Side-chain edits in a minibinder against a Parvularcula FeoA family protein

The target is a FeoA family protein from Parvularcula, possibly a single domain of it.

Target sequence: MTPLHQLRRGETGRIATINEDDDALIADLADAGFHVGEVIELLERGAIGGTPLAVRVGRAIVAVRRREATAIMVERT

Starting binder sequence: MYRLIVFGDDGSSGSMVVDSLKDLDDKKRPIDMKNKKTGETYTVTVEISISPKDPEKGPKFKNTDDYLVVIREE

Predicted complex (target, then binder):
């Protein structure tokens, strides 16, 4: 189990936990497709500082900030 | 067709629809945000760089540090 930001470009992981306490952010992430058990792919890293990450989840591409990139824990698939 | 959706930490959100991802490429896009609790409105500019010429690279997002940004195929 590893934080999302530790994936390399092109790697996939299954969401194991989302360690976030803000109910509004949790709801927004769920609306974007971030659920435990969902498979995501790291598409690209930000040019400066490595964030935001571009990730694919379902039919969406999401700009994931440092906050989400450390909170979302995945198991590499 | 794609929907660009922006979520603010204050409960505001906004979206726009584009026909293809090319319409977002290397463009600054003003998005009208609305806070559903207070009714306040404001405009956010996001910048997306999409590289259809290099299929091994994904899109890059700029000026999105304060927002959760979603591009959803619809």
């Amino acid at each position: 189990m590893t934080p999302l930001h530790q994936l390399r470009r092109g790697e996939t992981g299954r969401i194991a936990t989302i360690n976030e306490d803000d109910d509004a952010l949790i709801a927004d992430l769920a609306d974007a497709g971030f659920h435990v058990g969902e498979v995501i792919e790291l598409l690209e890293r930000g040019a400066i500082g490595g964030t935001p990450l571009a990730v694919r989840v379902g039919r969406a591409i999401v700009a994931v900030r440092r906050r989400e990139a450390t909170a979302i824990m995945v198991e590499r698939t | 067709m794609y929907r660009l959706i922006v979520f603010g930490d204050d409960g505001s959100s906004g979206s726009m629809v584009v026909d293809s991802l090319k319409d977002l490429d290397d463009k600054k896009r003003p998005i009208d945000m609305k806070n559903k609790k207070t009714g306040e409105t404001y405009t956010v500019t996001v910048e997306i760089s999409i590289s259809p010429k290099d299929p091994e690279k994904g899109p890059k997002f700029k000026n999105t540090d304060d927002y959760l940004v979603v591009i959803r195929e619809e």

All structures and outcomes here come from prediction, and none has been measured.

The first design, Glu56Lys/Leu68Glu, ranks lower than the starting binder, which remains the incumbent. In a binder strand, Leu68 packs against target Asp28, Leu29 and Val62. Glutamate gives up that packing and brings a negative charge near target Asp28, a plausible penalty. The binder's Lys56 also loses a backbone hydrogen bond to target Arg9, so the two effects are not separated.

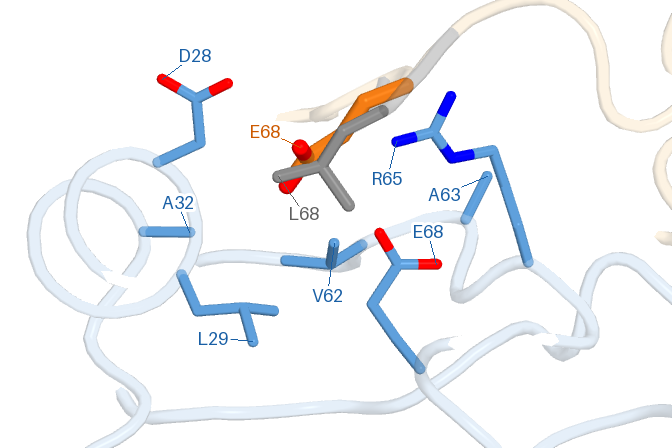
Leu68Glu near target Asp28, Leu29 and Val62, with the old side chain gray, the new one orange and target residues blue. Only one of the repeated predictions is pictured each time, with dashes for its possible hydrogen bonds; the description keeps to bonds found in a majority of the models.

Lys60Tyr ranks about level with the incumbent and is not kept. The binder's strand lysine lies against target Glu44 and hydrogen-bonds to the backbone of target Arg45, whereas tyrosine only grazes Glu44. Those lysine contacts appear dispensable.

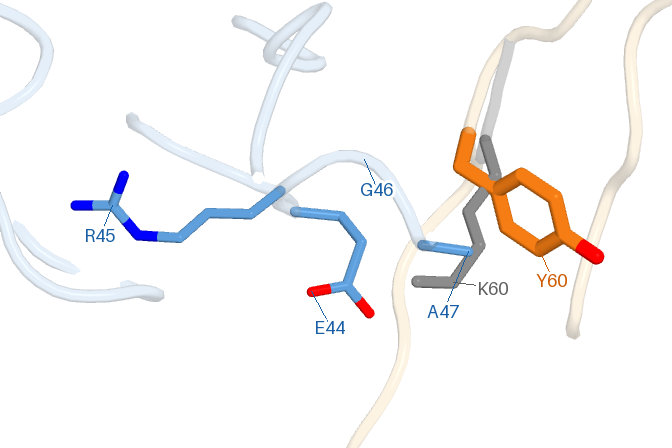
Lys60Tyr beside target Glu44 and Arg45.

Val69Pro/Glu73Ile ranks lower. Both binder strand positions retain their backbone hydrogen bonds, to target Ala63 and Arg59 respectively, and proline adds packing on Ala63. However, binder Phe61 loses contact with target Val62. Proline may strain the strand, though neither edit is tested alone.

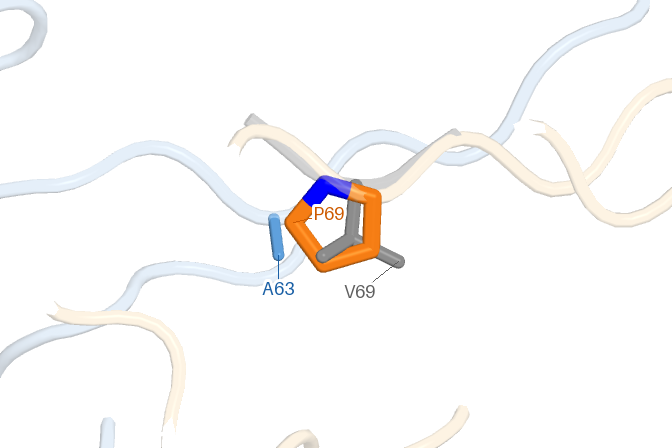
Pro69 replacing valine next to target Ala63.

With Pro59Ile, the design ranks higher and becomes the incumbent. Proline contacts target Ala54 and Ile61, and isoleucine keeps only the latter. The gains lie in the preceding binder loop: Lys57 now forms a salt bridge with target Glu41 and rests on target Leu43, while the backbone of Glu56 bonds to target Arg56. A β-branched residue suits a strand and may let this loop settle against the target.

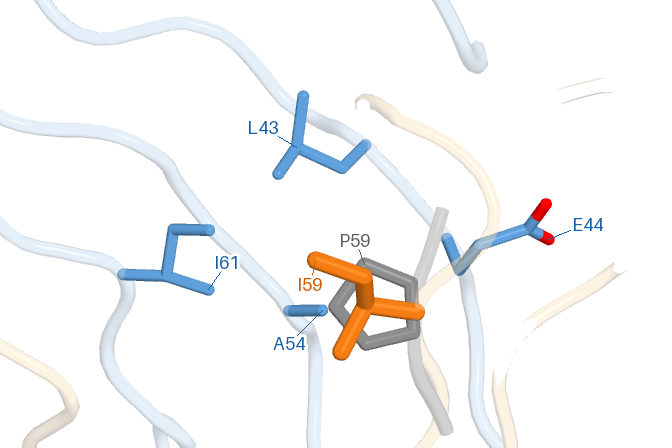
Pro59Ile among target Leu43, Ala54 and Ile61.

Lys57Arg/Ile71Lys ranks far lower, and the binder can no longer be placed on the target with confidence. In the incumbent, Lys57 pairs with target Glu41, and the backbone of Ile71 bonds to that of target Ile61. Arginine preserves the charge at 57, so the new charge in the pairing strand is the more suspect change.

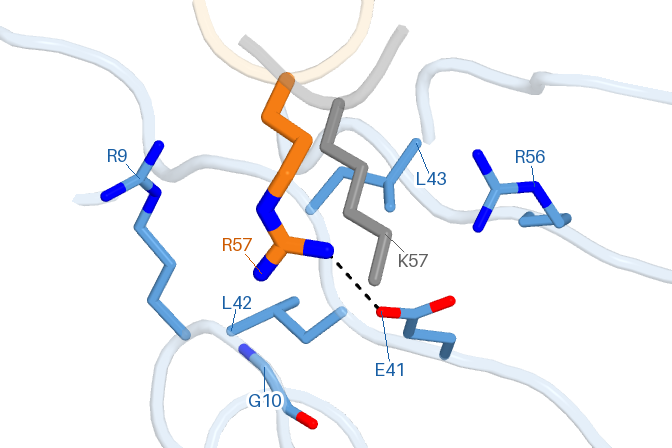
Lys57Arg near target Glu41 and Leu43.

Phe7Lys/Leu68Ile leaves the ranking essentially unchanged. Like the phenylalanine, binder Lys7 packs on the target helix at Asp28, and it adds salt bridges to target Asp28 and Asp31. Ile68 trades target Asp28 and Leu29 for Leu25, while binder Ile59 loses target Ile61. Gains and losses may cancel, and neither edit is retained.

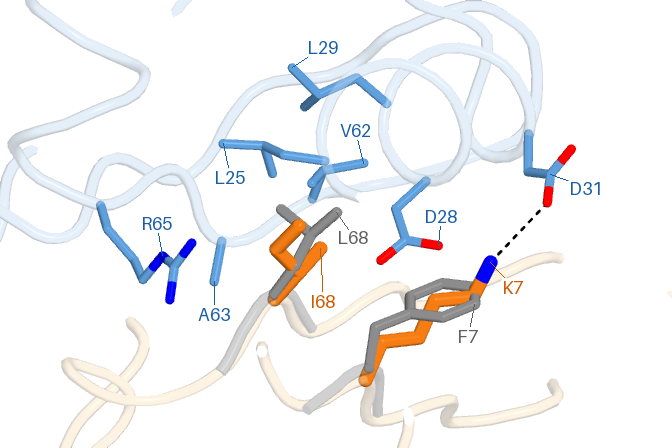
Phe7Lys and Leu68Ile beside target Leu25, Asp28, Leu29 and Asp31.

Phe7Tyr/Leu68Lys ranks lower. Binder Tyr7 makes no lasting target contact. Lys68 gains a salt bridge to target Asp28, but leaves target Leu29 and approaches the like charge of target Arg65. Designs with either charge at 68 have now ranked lower, suggesting that a nonpolar residue best suits a site flanked by opposite charges.

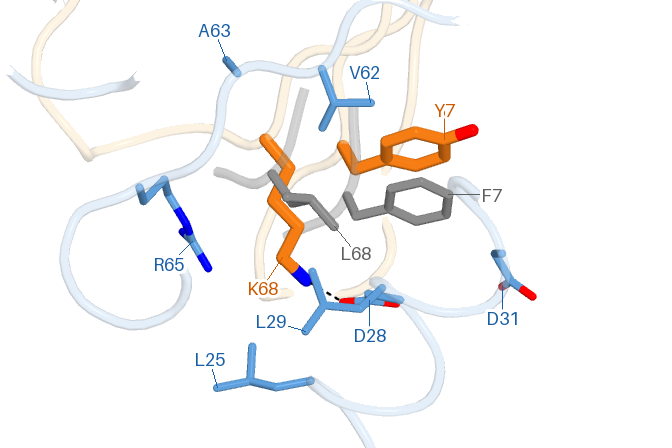
Phe7Tyr and Leu68Lys near target Asp28, Leu29 and Arg65.

For Lys57Leu/Asp66Met, the ranking is far lower, with no reliable binding arrangement predicted. Leucine cannot reproduce the salt bridge from binder Lys57 to target Glu41, while loop residue Asp66 only brushes target Arg65 in the incumbent. The lost charge pair is a reasonable suspect, but methionine could also disturb its own loop.

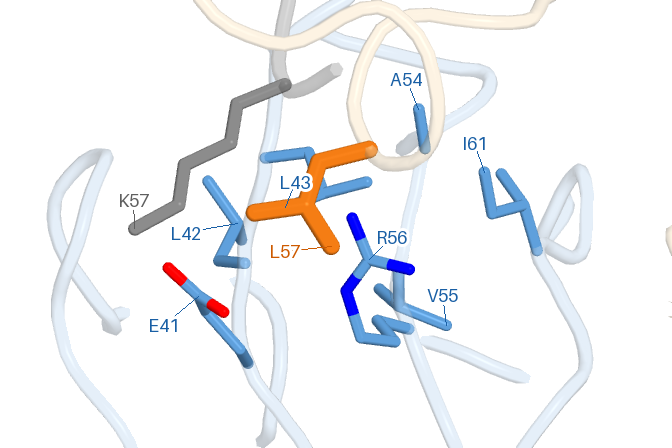
Lys57Leu, laid onto the incumbent's pose, near target Glu41 and Leu43.

Lys60Arg/Phe61Tyr ranks lower. Binder Arg60 adds a salt bridge to its packing on target Glu44. Phe61 covers target Ala54, Ile61, Val62 and Ala63, whereas tyrosine exchanges the Ile61 packing for a hydrogen bond to that residue's backbone. A hydroxyl may be costly on this nonpolar patch, although the edits are not separated.

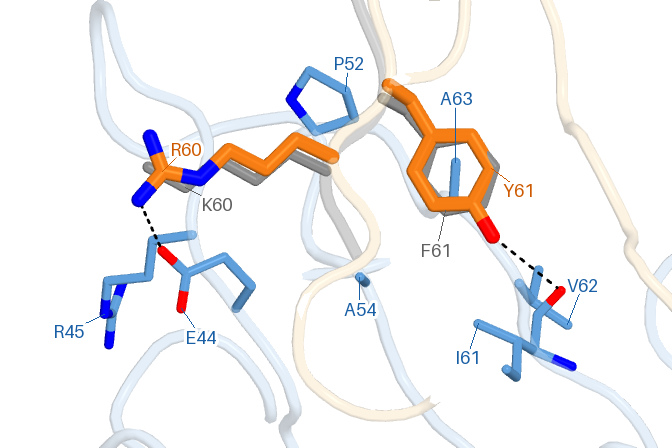
Lys60Arg and Phe61Tyr against target Glu44, Ala54, Ile61 and Ala63.

Glu56Lys alone ranks about the same as the incumbent. The binder loop loses its backbone hydrogen bond to target Arg56, and the lysine just skims target Ile61. This tolerance points to Leu68Glu as the liability in the first design, albeit on a different background.

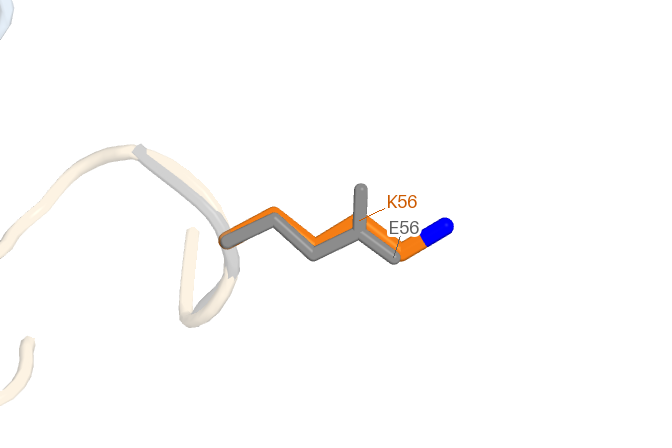
Glu56Lys, with no target residue close enough to be drawn.

Phe7Tyr/Lys57Arg also ties with the incumbent. Here binder Tyr7 stays on target Asp28 and hydrogen-bonds to target Asp31, while Arg57 preserves the lysine's contacts with target Glu41 and Leu43. Tyrosine is thus tolerated at 7, which implicates Leu68Lys in their earlier pairing.

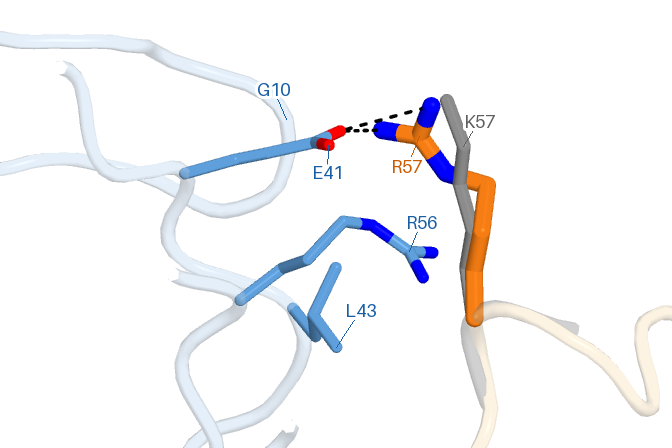
Lys57Arg alongside target Glu41, Leu43 and Arg56.

The design carrying Phe61Val/Glu73Asp ranks lower. Binder Asp73 keeps its backbone pairing with target Arg59 and adds a salt bridge to it. Valine, however, reaches only Ala63 of the target patch covered by phenylalanine, and that loss probably outweighs the new charge pair.

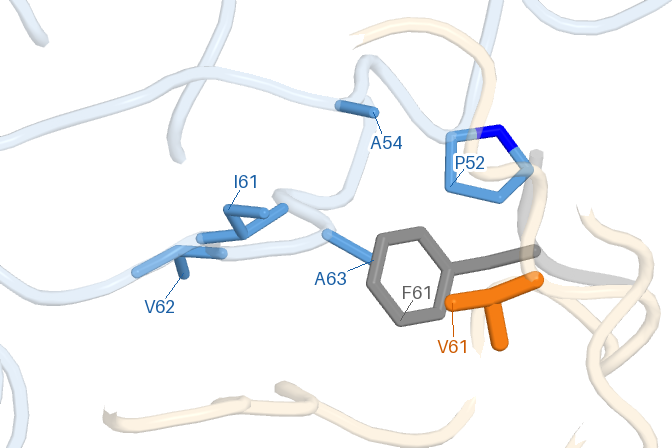
Phe61Val over target Ala54, Ile61, Val62 and Ala63.

On its own, Phe61Leu ranks lower too. Leucine likewise touches only target Ala63, abandoning target Ala54, Ile61 and Val62, and a new contact between binder Leu68 and target Val64 does not compensate. Hydrophobicity alone seems insufficient, since the patch appears to need the breadth of a ring.

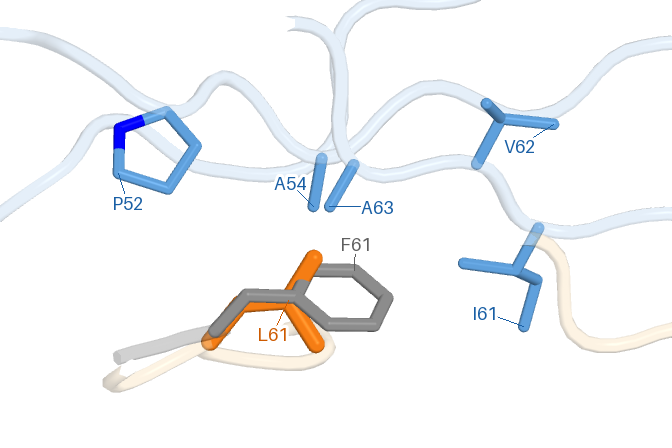
Phe61Leu facing target Ala54, Ile61, Val62 and Ala63.

Lys57Arg by itself makes no appreciable difference to the ranking. Either basic side chain pairs with target Glu41 and lies along target Leu43. The large drop with Lys57Arg/Ile71Lys therefore most likely involves the lysine at 71.

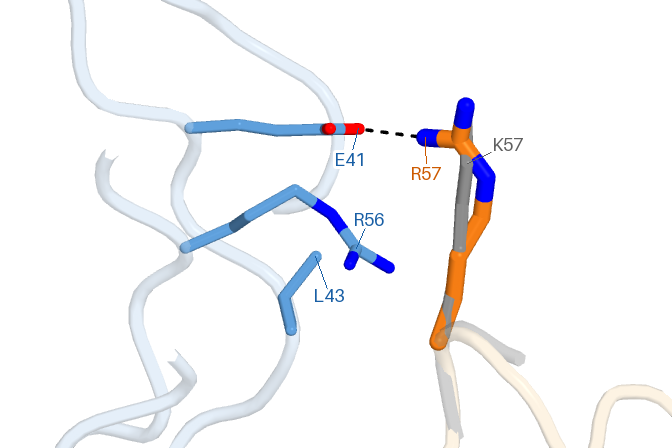
Lys57Arg with target Glu41 and Leu43.

Ile71Met ranks on a par with the incumbent. Methionine preserves the backbone pairing with target Ile61 and also packs against it, but binder Ile59 loses its contact with the same residue. One nonpolar contact appears simply to replace another.

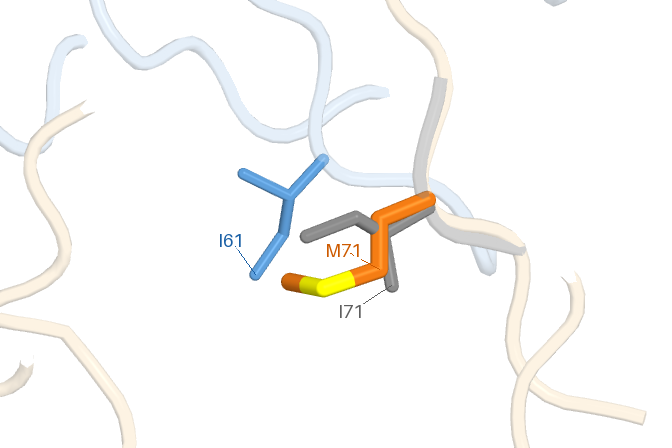
Ile71Met next to target Ile61.

The ranking holds steady with Lys60Gln. Glutamine leaves target Glu44, instead hydrogen-bonding to the backbone of target Arg45 and touching target Ala47. A positive charge at binder position 60 seems unnecessary.

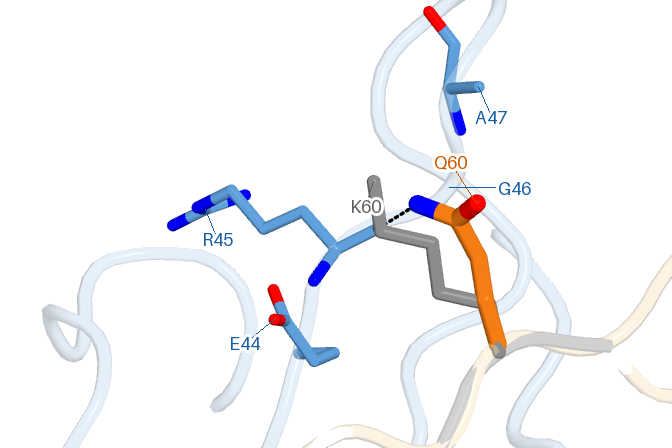
Lys60Gln near target Glu44, Arg45 and Ala47.

Asp65Glu ranks about the same. At this binder loop position, both acids make only glancing contact with target Arg65, so the extra length gains nothing evident. The incumbent still carries Pro59Ile alone.

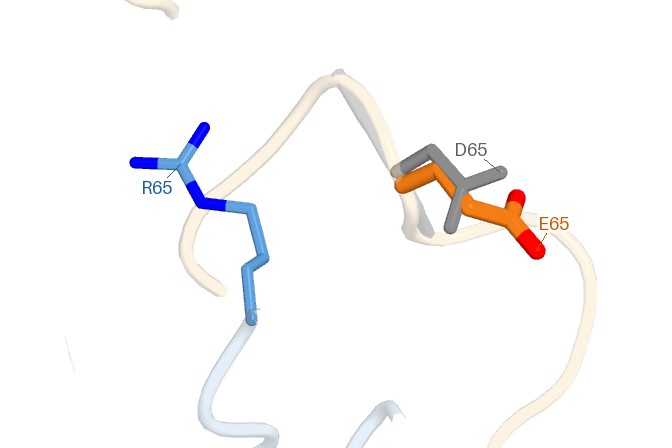
Asp65Glu beside target Arg65.

Lys57Arg/Lys60Tyr ranks higher, and both edits join Pro59Ile in the new incumbent. Binder Arg57 retains target Glu41 and Leu43 and extends to target Gly10, while Tyr60 both packs on and hydrogen-bonds to target Glu44. Neither edit helped alone, but tyrosine was tested before Pro59Ile. The gain may therefore reflect the pair, or a tyrosine better positioned by Ile59.

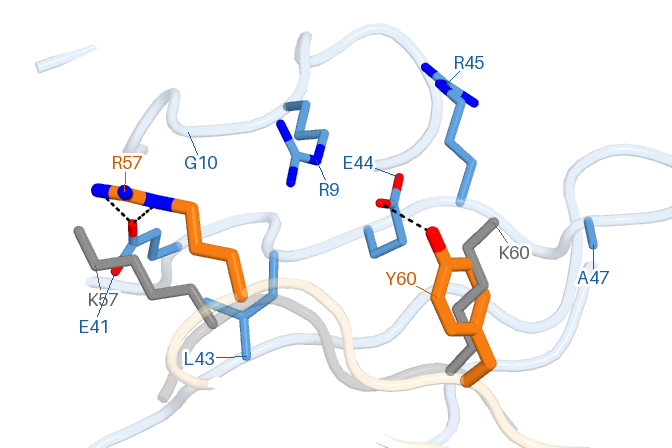
Lys57Arg and Lys60Tyr with target Gly10, Glu41, Leu43 and Glu44.

Asp54Tyr/Ile71Met ranks lower and is discarded. Binder loop residue Asp54 forms a salt bridge with target Arg9, whereas tyrosine finds no stable partner. Met71 again keeps its backbone pairing and packs on target Ile61. Because that edit was neutral earlier, the lost salt bridge is the likelier cause.

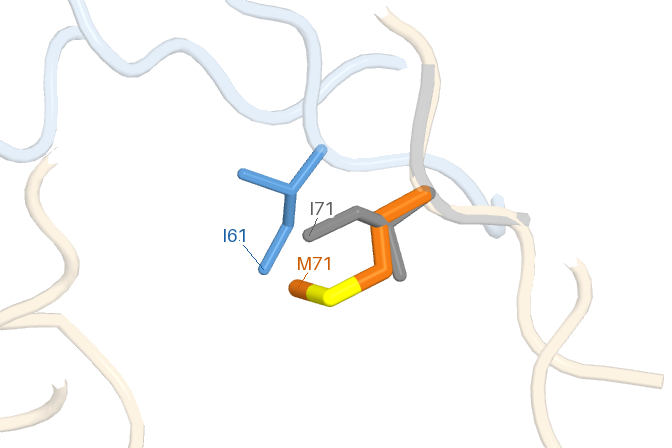
Ile71Met against target Ile61.

The best design overall is Lys57Arg/Pro59Ile/Lys60Tyr, which ranks far higher than the start and has a confidently predicted interface.

Final binder sequence: MYRLIVFGDDGSSGSMVVDSLKDLDDKKRPIDMKNKKTGETYTVTVEISISPKDPERGIYFKNTDDYLVVIREE

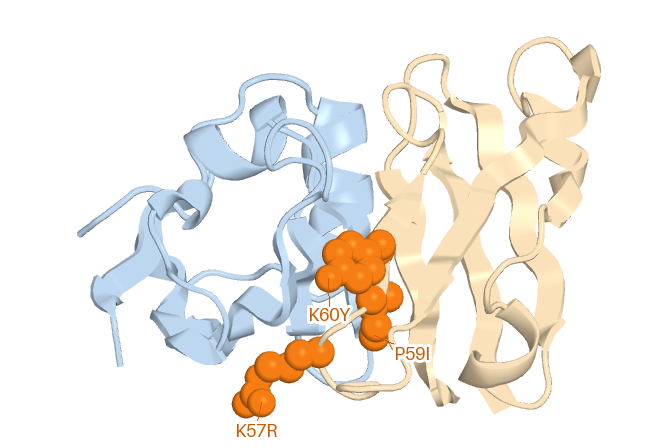
The final complex, with the target pale blue, the binder pale orange and the side chains changed from the start as orange spheres.

The predictions favor a binder strand whose backbone, at positions 69, 71 and 73, pairs with target Ala63, Ile61 and Arg59. Nonpolar packing surrounds it: phenylalanine at 61 across target Ala54 and Ile61 to Ala63, isoleucine at 59 on target Ile61, and an aliphatic residue at 68 against the target helix around Leu29. At the edge, they favor a basic residue at 57 for target Glu41 and aspartate at 54 for target Arg9, with tyrosine at 60 on target Glu44 when Arg57 and Ile59 are present. Binder positions 7, 56 and 65 tolerate the changes tried. The predictions disfavor smaller side chains at 61 and, on evidence from paired edits, tyrosine at 61, charge at 68, lysine at 71, and the combinations Val69Pro/Glu73Ile and Lys57Leu/Asp66Met. In these models, added salt bridges do not improve a design that gives up its nonpolar packing.